Substitutions in a minibinder designed against a DUF5606 domain-containing protein

The target was a DUF5606 domain-containing protein from a Bacteroidota bacterium.

Target sequence: MKFSEIVSITGLPGLYRVLNSKSNGVVVTGLEDGKSQFISVRVHAISNLESISMYMKDGETRELKFIFSDMLKMENDTPPADSKASNDELRNYFKKIEPNHDTERVHVSDIKKAIKWYHILKSNNLIKSEEDWKKEEGTAEEEDKKEG

Starting binder sequence: QDFEEEYEGVDEEDNSLLGILVREVREAYRSGHPNYDEVLRLFYEYVRLEKAGASEDEIDEVIRRFFDARGNNQ

Computed backbone of the complex, before any changes:
């Protein structure tokens, strides 16, 4: 299972692995329940998790996968805030993880979602260090994994 | 069962549409799924439509019905 296969689906909680892509939909499996289903793109927007980024203060963006890497690296010193924590606690947590995030554009709901996704990804061993992600990108054959 | 013999060579990691549906039929059988006969019937309908060169819309519809019968759709 590769991180590039992971998607979020509008209107559905959690994260999904794409097993097979068709023109009008995809067959996915839920990372939490292991159940396969057919998702129509006429009903749902599907977002590749690897393509999702967070706004930074300098007008740049940072890919979420690197933020997940920092969350994992720092977990012993700075454990994730509870998803039901106060807005201030959630904000303080993310300030420690990524001090450069744009606090005006990144909402508390985005922080809650990132924490939830982090736990799902961690329990599936899908989070690599930033160094390991970059080594893979530098050594991978072009586009082989996208043609599945 | 005739299905099991016919498709015993299909890899558990096969993520082609055929491979996915075979795996789902195996799971429905193993678990004693109450709708197994319908799941199996729709699997063979999928195979028939593929061999006949059916349109993508027809293939998508039978796949949707298959997963509805499986009970995994939300």
């Amino acid at each position: 299972m590769k991180f590039s296969e992971i998607v979020s689906i509008t209107g559905l909680p959690g994260l999904y692995r794409v097993l097979n892509s068709k023109s009008n939909g995809v067959v996915v499996t839920g990372l939490e329940d292991g159940k396969s289903q057919f998702i129509s793109v006429r009903v749902h927007a599907i977002s590749n998790l690897e393509s999702i980024s967070m706004y930074m203060k300098d007008g740049e963006t940072r890919e979420l996968k690197f933020i997940f890497s920092d969350m994992l690296k720092m977990e012993n010193d700075t454990p994730p805030a509870d998803s039901k924590a106060s807005n201030d606690e959630l904000r303080n947590y993310f300030k420690k993880i990524e001090p450069n995030h744009d606090t005006e554009r990144v909402h508390v709901s985005d922080i809650k979602k990132a924490i939830k996704w982090y736990h799902i990804l961690k329990s599936n061993n899908l989070i690599k260090s930033e160094e390991d992600w970059k080594k893979e990108e530098g050594t991978a054959e072009e586009e082989d994994k996208k043609e599945g | 069962q005739d299905f099991e013999e016919e498709y015993e060579g299909v890899d558990e990691e096969d993520n082609s549409l055929l491979g996915i549906l075979v795996r789902e039929v195996r799971e429905a059988y193993r678990s004693g799924h109450p709708n197994y006969d319908e799941v199996l019937r729709l699997f063979y309908e999928y195979v028939r439509l593929e061999k006949a060169g059916a349109s993508e819309d027809e293939i998508d519809e039978v796949i949707r019905r298959f997963f509805d019968a499986r009970g995994n759709n939300q």

All structures and effects on binding below are estimates from structure prediction, and none was measured.

In trial 1, N15->W + N72->S was predicted to impair binding relative to the starting design, which remained the baseline. Binder loop residue N15 had rested against target L19 and made a backbone hydrogen bond to target N20. N72, in the binder's tail, had contacted target K35 and hydrogen-bonded to the backbone of target S36. The variant could not be placed reliably, so neither substitution could be singled out.

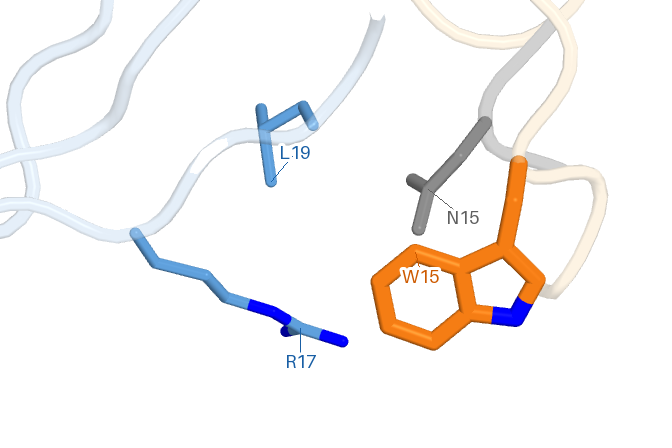
N15->W near target R17 and L19, with the old side chain in gray, the new one in orange and target residues in blue. Throughout, dashed lines are the polar contacts of just the one model drawn; the discussion ignores those that don't recur across predictions.

Given N15->E + I59->Y in trial 2, the model expected greatly diminished binding. Glutamate put a charge beside the hydrophobic target L19, while tyrosine added bulk in binder helix 4, where I59 had only grazed target K22. Either could have disturbed the fit, but no dependable complex emerged to show how.

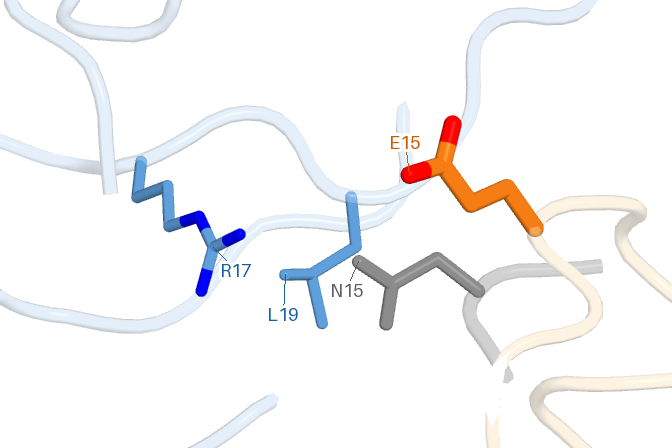
N15->E with target R17 and L19.

With D60->Q + N72->H in trial 3, the binder was expected to bind far less tightly. D60, in binder helix 4, had formed a salt bridge with target K22, hydrogen-bonded to target N24 and lain against target F38. Neutral glutamine cannot form that salt bridge, a plausible cost, although the tail changed too and the binding mode was uncertain.

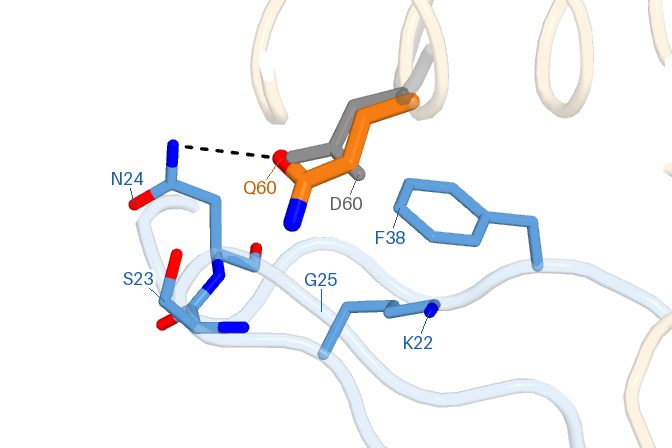
D60->Q with target K22, S23, N24 and F38.

In trial 4, the L17->I + F43->L variant performed better than the baseline in the prediction and replaced it. In binder helix 2, I17 lay against target N20 and K22 just as leucine had. Position 43, in helix 3, had no lasting target contact before or after. The contacts did not explain the gain, which came despite the loss of the hydrogen bond from binder D60 to target N24.

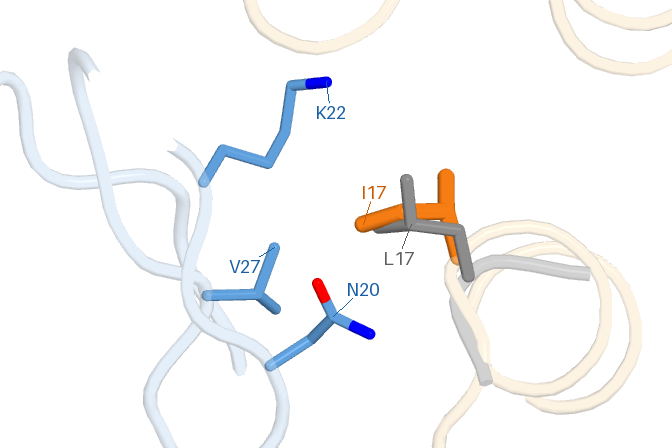
L17->I with target N20, K22 and V27.

With N15->V + D60->L in trial 5, the binder likely ranked far below this new baseline. Valine put a branched, nonpolar side chain in the loop beside target L19 and N20. Leucine might have suited target F38, but it left target K22 without the charge of binder D60. The model found no convincing arrangement for the complex.

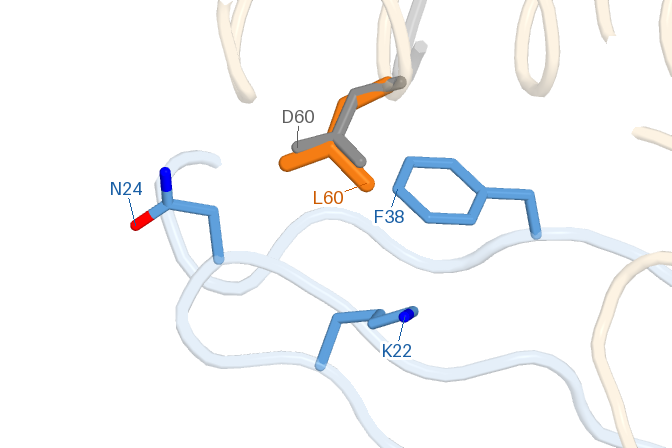
D60->L with target K22, N24 and F38.

Under E24->I + F67->Y in trial 6, the modelled interface became much weaker. Binder E24, in helix 2, had hydrogen-bonded to target S36, which an isoleucine side chain cannot do. Binder F67, in helix 4, had covered target strand residues V27, S36, Q37 and F38, and an added hydroxyl may have been hard to accommodate there. The variant's position on the target was unresolved.

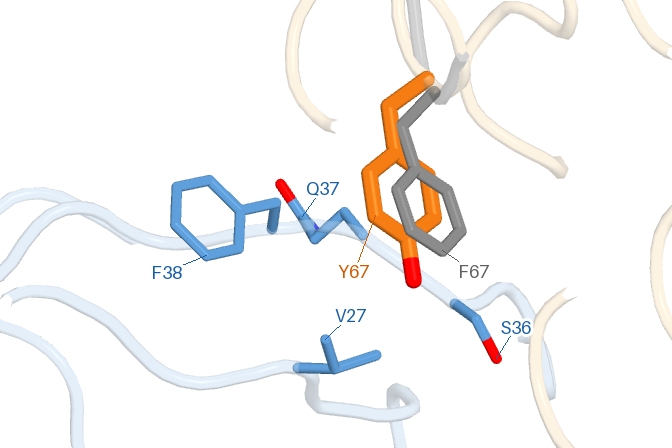
F67->Y with target V27, S36, Q37 and F38, the variant overlaid on the earlier design's pose.

When introduced in trial 7, I20->V + E24->Q + N73->P severely impaired predicted binding. Valine shortened the helix 2 side chain that had reached target L19 and V27. Glutamine removed the charge facing target S36, and proline constrained the tail where N73 had brushed target Q37 and F38. With no reliable complex, these effects could not be separated.

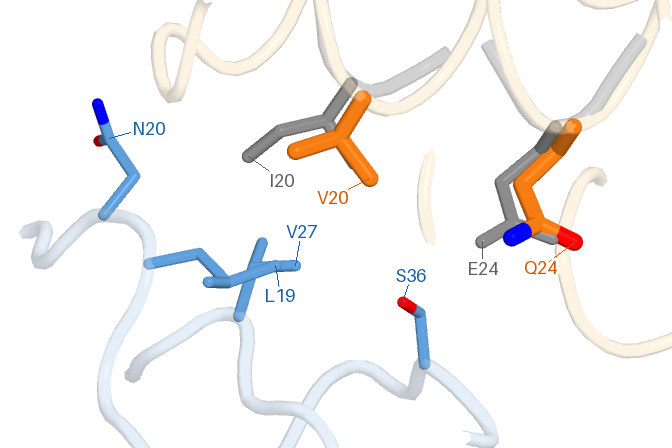
I20->V and E24->Q with target L19, N20, V27 and S36.

Given R64->D + F67->D in trial 8, the model expected sharply reduced binding and did not settle on a placement. Binder R64 had only skimmed target F38, whereas F67 had made broad contact with the target's strands. Exchanging that ring for a small, charged group beside target V27 and F38 was probably the more costly change, although it was not tested alone.

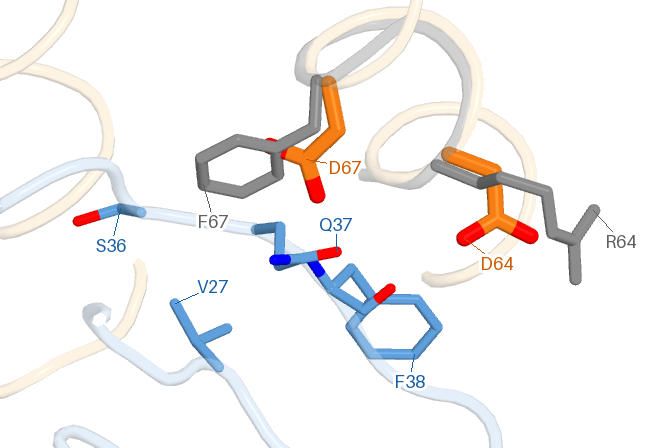
F67->D and R64->D with target V27, S36, Q37 and F38, the variant overlaid on the earlier design's pose.

With E8->A + R64->Q in trial 9, the binder was expected to bind more tightly, and both substitutions entered the baseline. Binder loop position 8 made no persistent target contact in either form. Q64 lay against target F38, which arginine had scarcely reached. A shorter, neutral side chain may have fitted the ring better, but an indirect contribution from A8 could not be excluded.

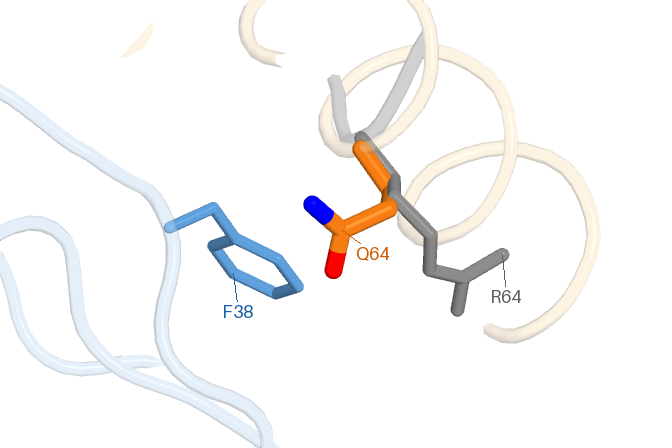
R64->Q with target F38.

In trial 10, the S16->R + I59->F + D60->L variant was predicted to perform far worse than the baseline. Binder S16 and I59, marginal neighbours of target N20 and K22 respectively, both became much larger, and the D60 salt bridge to target K22 was again removed. Crowding and lost charge pairing were both possible causes, since the model offered no trustworthy complex.

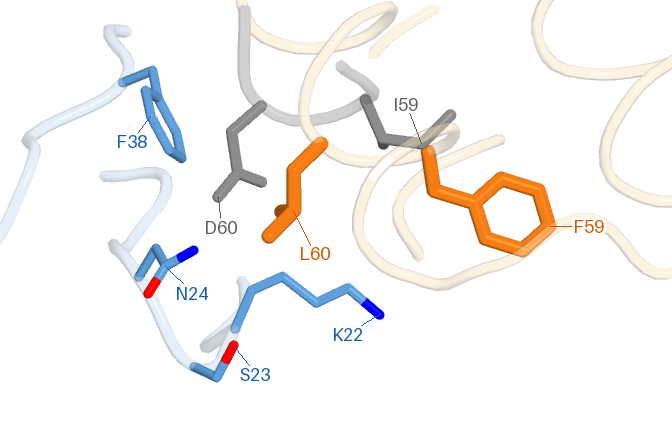
D60->L and I59->F with target K22, S23, N24 and F38.

With I63->H + N72->D in trial 11, the binder likely ranked well below the baseline. I63, in binder helix 4, had sat against target K22 and F38, where an aliphatic group can meet both the lysine's carbon chain and the aromatic ring. A polar histidine probably suited this spot poorly. Aspartate also added charge to the tail near target K35, and the resulting placement was uncertain.

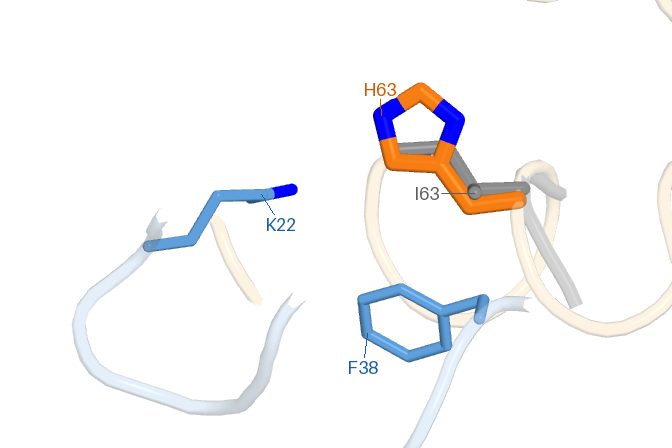
I63->H with target K22 and F38.

Under E24->G + N73->R in trial 12, the interface was predicted to become far weaker. Binder G24 lost the hydrogen bond to target S36, and R73 lost the asparagine's faint contact with target Q37. Binder N72 also came away from target K35. These losses suggested that this edge of the interface had loosened, and glycine may also have destabilized helix 2.

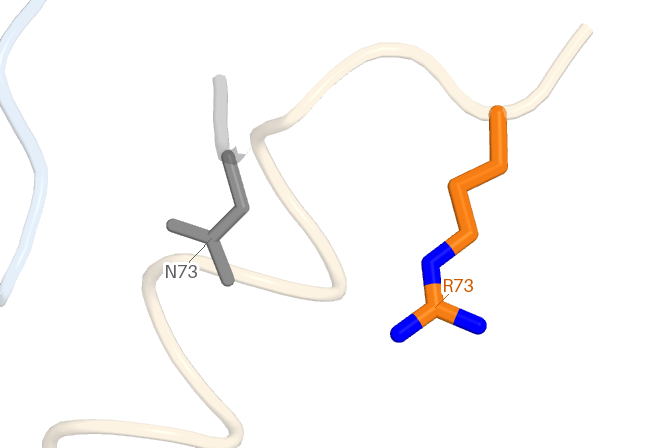
N73->R, with the old binder overlaid on the new pose and no target residue close enough to be drawn.

When introduced in trial 13, N15->L + S16->Y greatly impaired computed binding. Both substitutions placed larger, more hydrophobic side chains in the binder loop that ran along target L19 and N20. A backbone hydrogen bond like that of binder N15 depends on loop shape, so the pair may have distorted the loop. No reliable structure of the complex was available to confirm this.

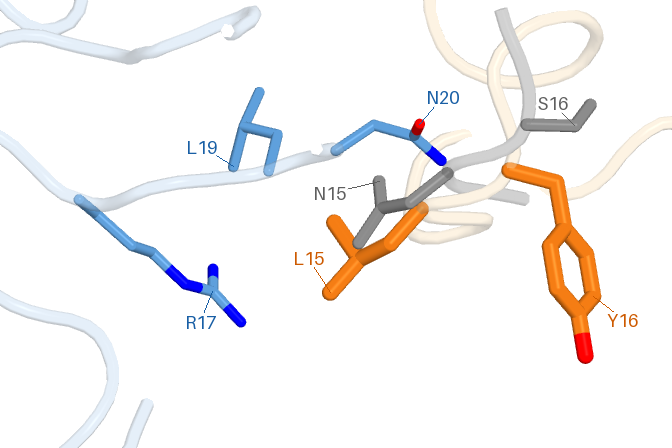
N15->L and S16->Y with target R17, L19 and N20.

Given N15->I + I63->W in trial 14, the model expected much poorer binding and could not position the binder with confidence. Asparagine tolerates backbone conformations that branched isoleucine disfavors, which may have mattered in the loop beside target N20. Tryptophan was possibly too large for the space that binder I63 had occupied against target K22 and F38.

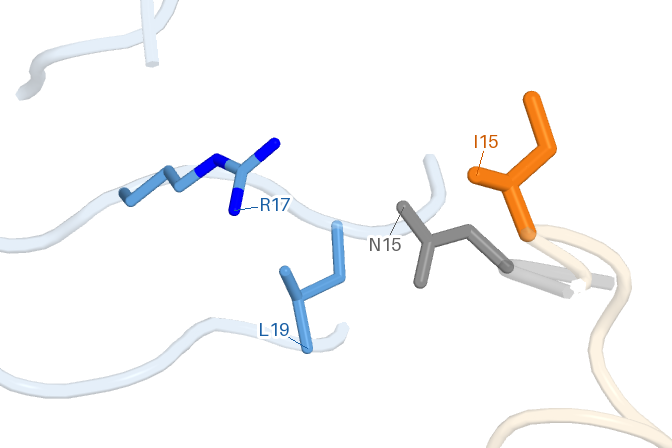
N15->I with target R17 and L19, the variant overlaid on the earlier design's pose.

With I63->Q + Q74->L in trial 15, the binder was expected to bind far less tightly. The binder's terminal Q74 had no stable target contact in this baseline. The likelier cause was therefore the polar amide introduced at position 63, against target K22 and F38, although the variant's binding mode remained undefined.

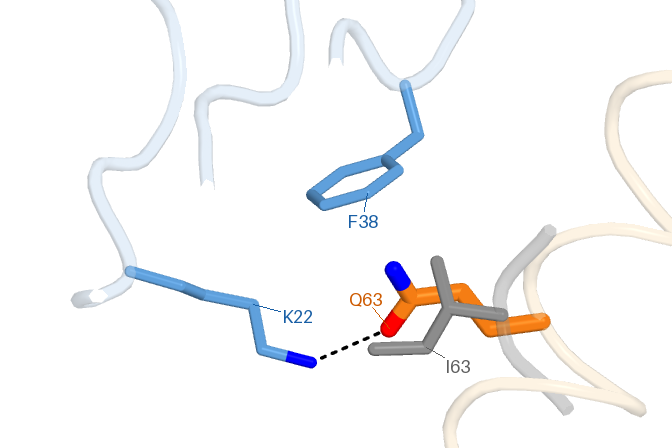
I63->Q with target K22 and F38.

In trial 16, the P34->K + I63->L + N72->E variant outperformed the baseline in the prediction, and all three substitutions were carried forward. Binder L63 kept the contacts with target K22 and F38, and neighbouring binder Q64 gained a hydrogen bond to the backbone of target F38. Loop position 34 had no steady contact before or after. E72 gave up the asparagine's contacts with target K35 and S36, so these were apparently dispensable. Leucine may have seated helix 4 better, but its effect was not isolated.

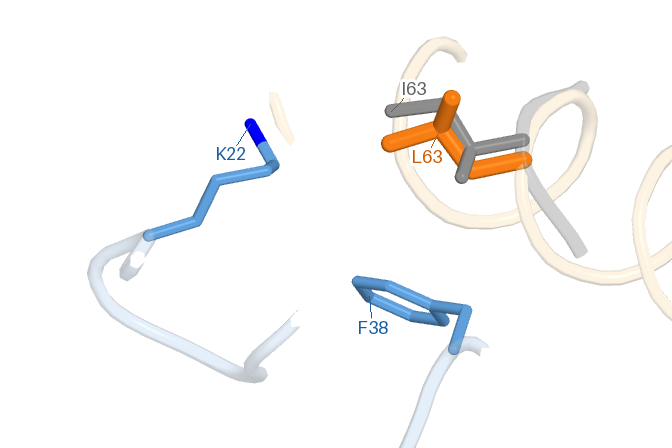
I63->L with target K22 and F38.

With I20->K + I59->L + Q64->N in trial 17, the binder likely ranked far below the new baseline. Lysine brought a charge to the hydrophobic patch of target L19 and V27. Asparagine may have been too short to keep the bond from binder Q64 to the target F38 backbone, while leucine was a conservative change near target K22. The complex was too uncertain to apportion the loss.

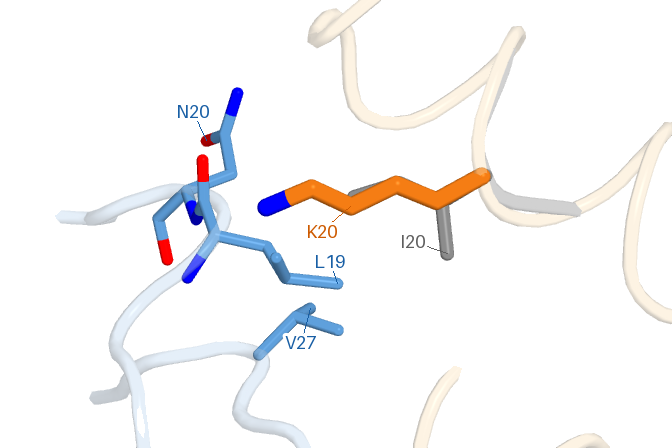
I20->K with target L19, N20 and V27, the variant overlaid on the earlier design's pose.

Under K51->Q + N73->G in trial 18, the modelled interface became neither appreciably stronger nor weaker, and the baseline was retained. Position 51, in binder helix 3, made no steady target contact with either residue, and G73 lost only a fleeting contact with target K35. Binder N15 also stopped resting against target L19, at no evident cost.

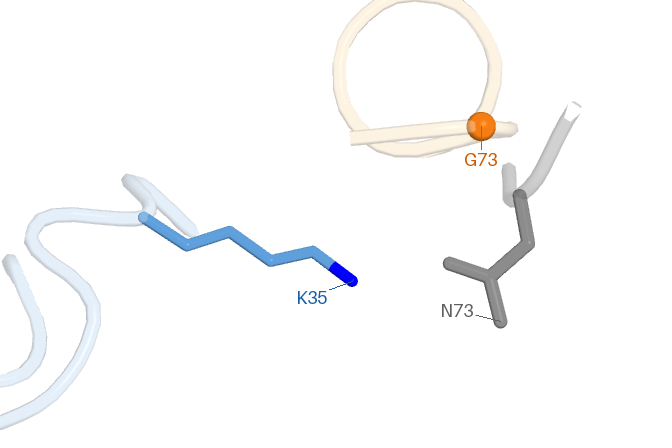
N73->G with target K35.

The best design was that of trial 16, which carried E8->A + L17->I + P34->K + F43->L + I63->L + R64->Q + N72->E. It had a confidently modelled interface and was predicted to bind far better than the starting design.

Final binder sequence: QDFEEEYAGVDEEDNSILGILVREVREAYRSGHKNYDEVLRLLYEYVRLEKAGASEDEIDEVLQRFFDARGENQ

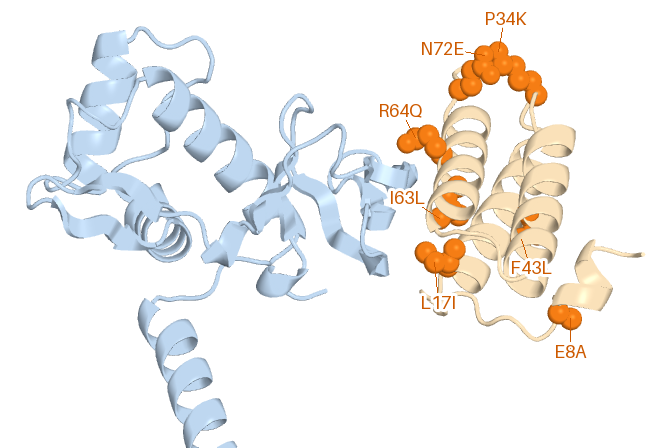
The final complex, with the target in pale blue, the binder in pale orange and side chains that differ from the start as orange spheres.

The predictions favored a binder that covered the target's strands with fitted hydrophobic side chains: I17 against target N20 and K22, I20 against target L19 and V27, L63 against target K22 and F38, and F67 across target V27 and S36 to F38. Acidic and polar residues surrounded this core. In the final model, binder E56 and D60 formed salt bridges with target K22, and binder D57 with target R42. Binder E24 hydrogen-bonded to target S36, Q64 to the backbone of target F38, and N15 made a backbone hydrogen bond to target N20.

Every variant that replaced binder N15, S16, I20, E24, I59, D60 or F67 was predicted to bind worse, as were those with polar or bulky residues at position 63 or aspartate or asparagine at position 64. Because substitutions always came in groups, these were associations and did not establish single-residue effects. The binder's tail appeared less important, since its contacts at positions 72 and 73 could be lost without a predicted penalty. Overall, the predictions favored conservative changes at the interface that kept an acid beside target K22 and avoided charge or excess bulk in the hydrophobic core.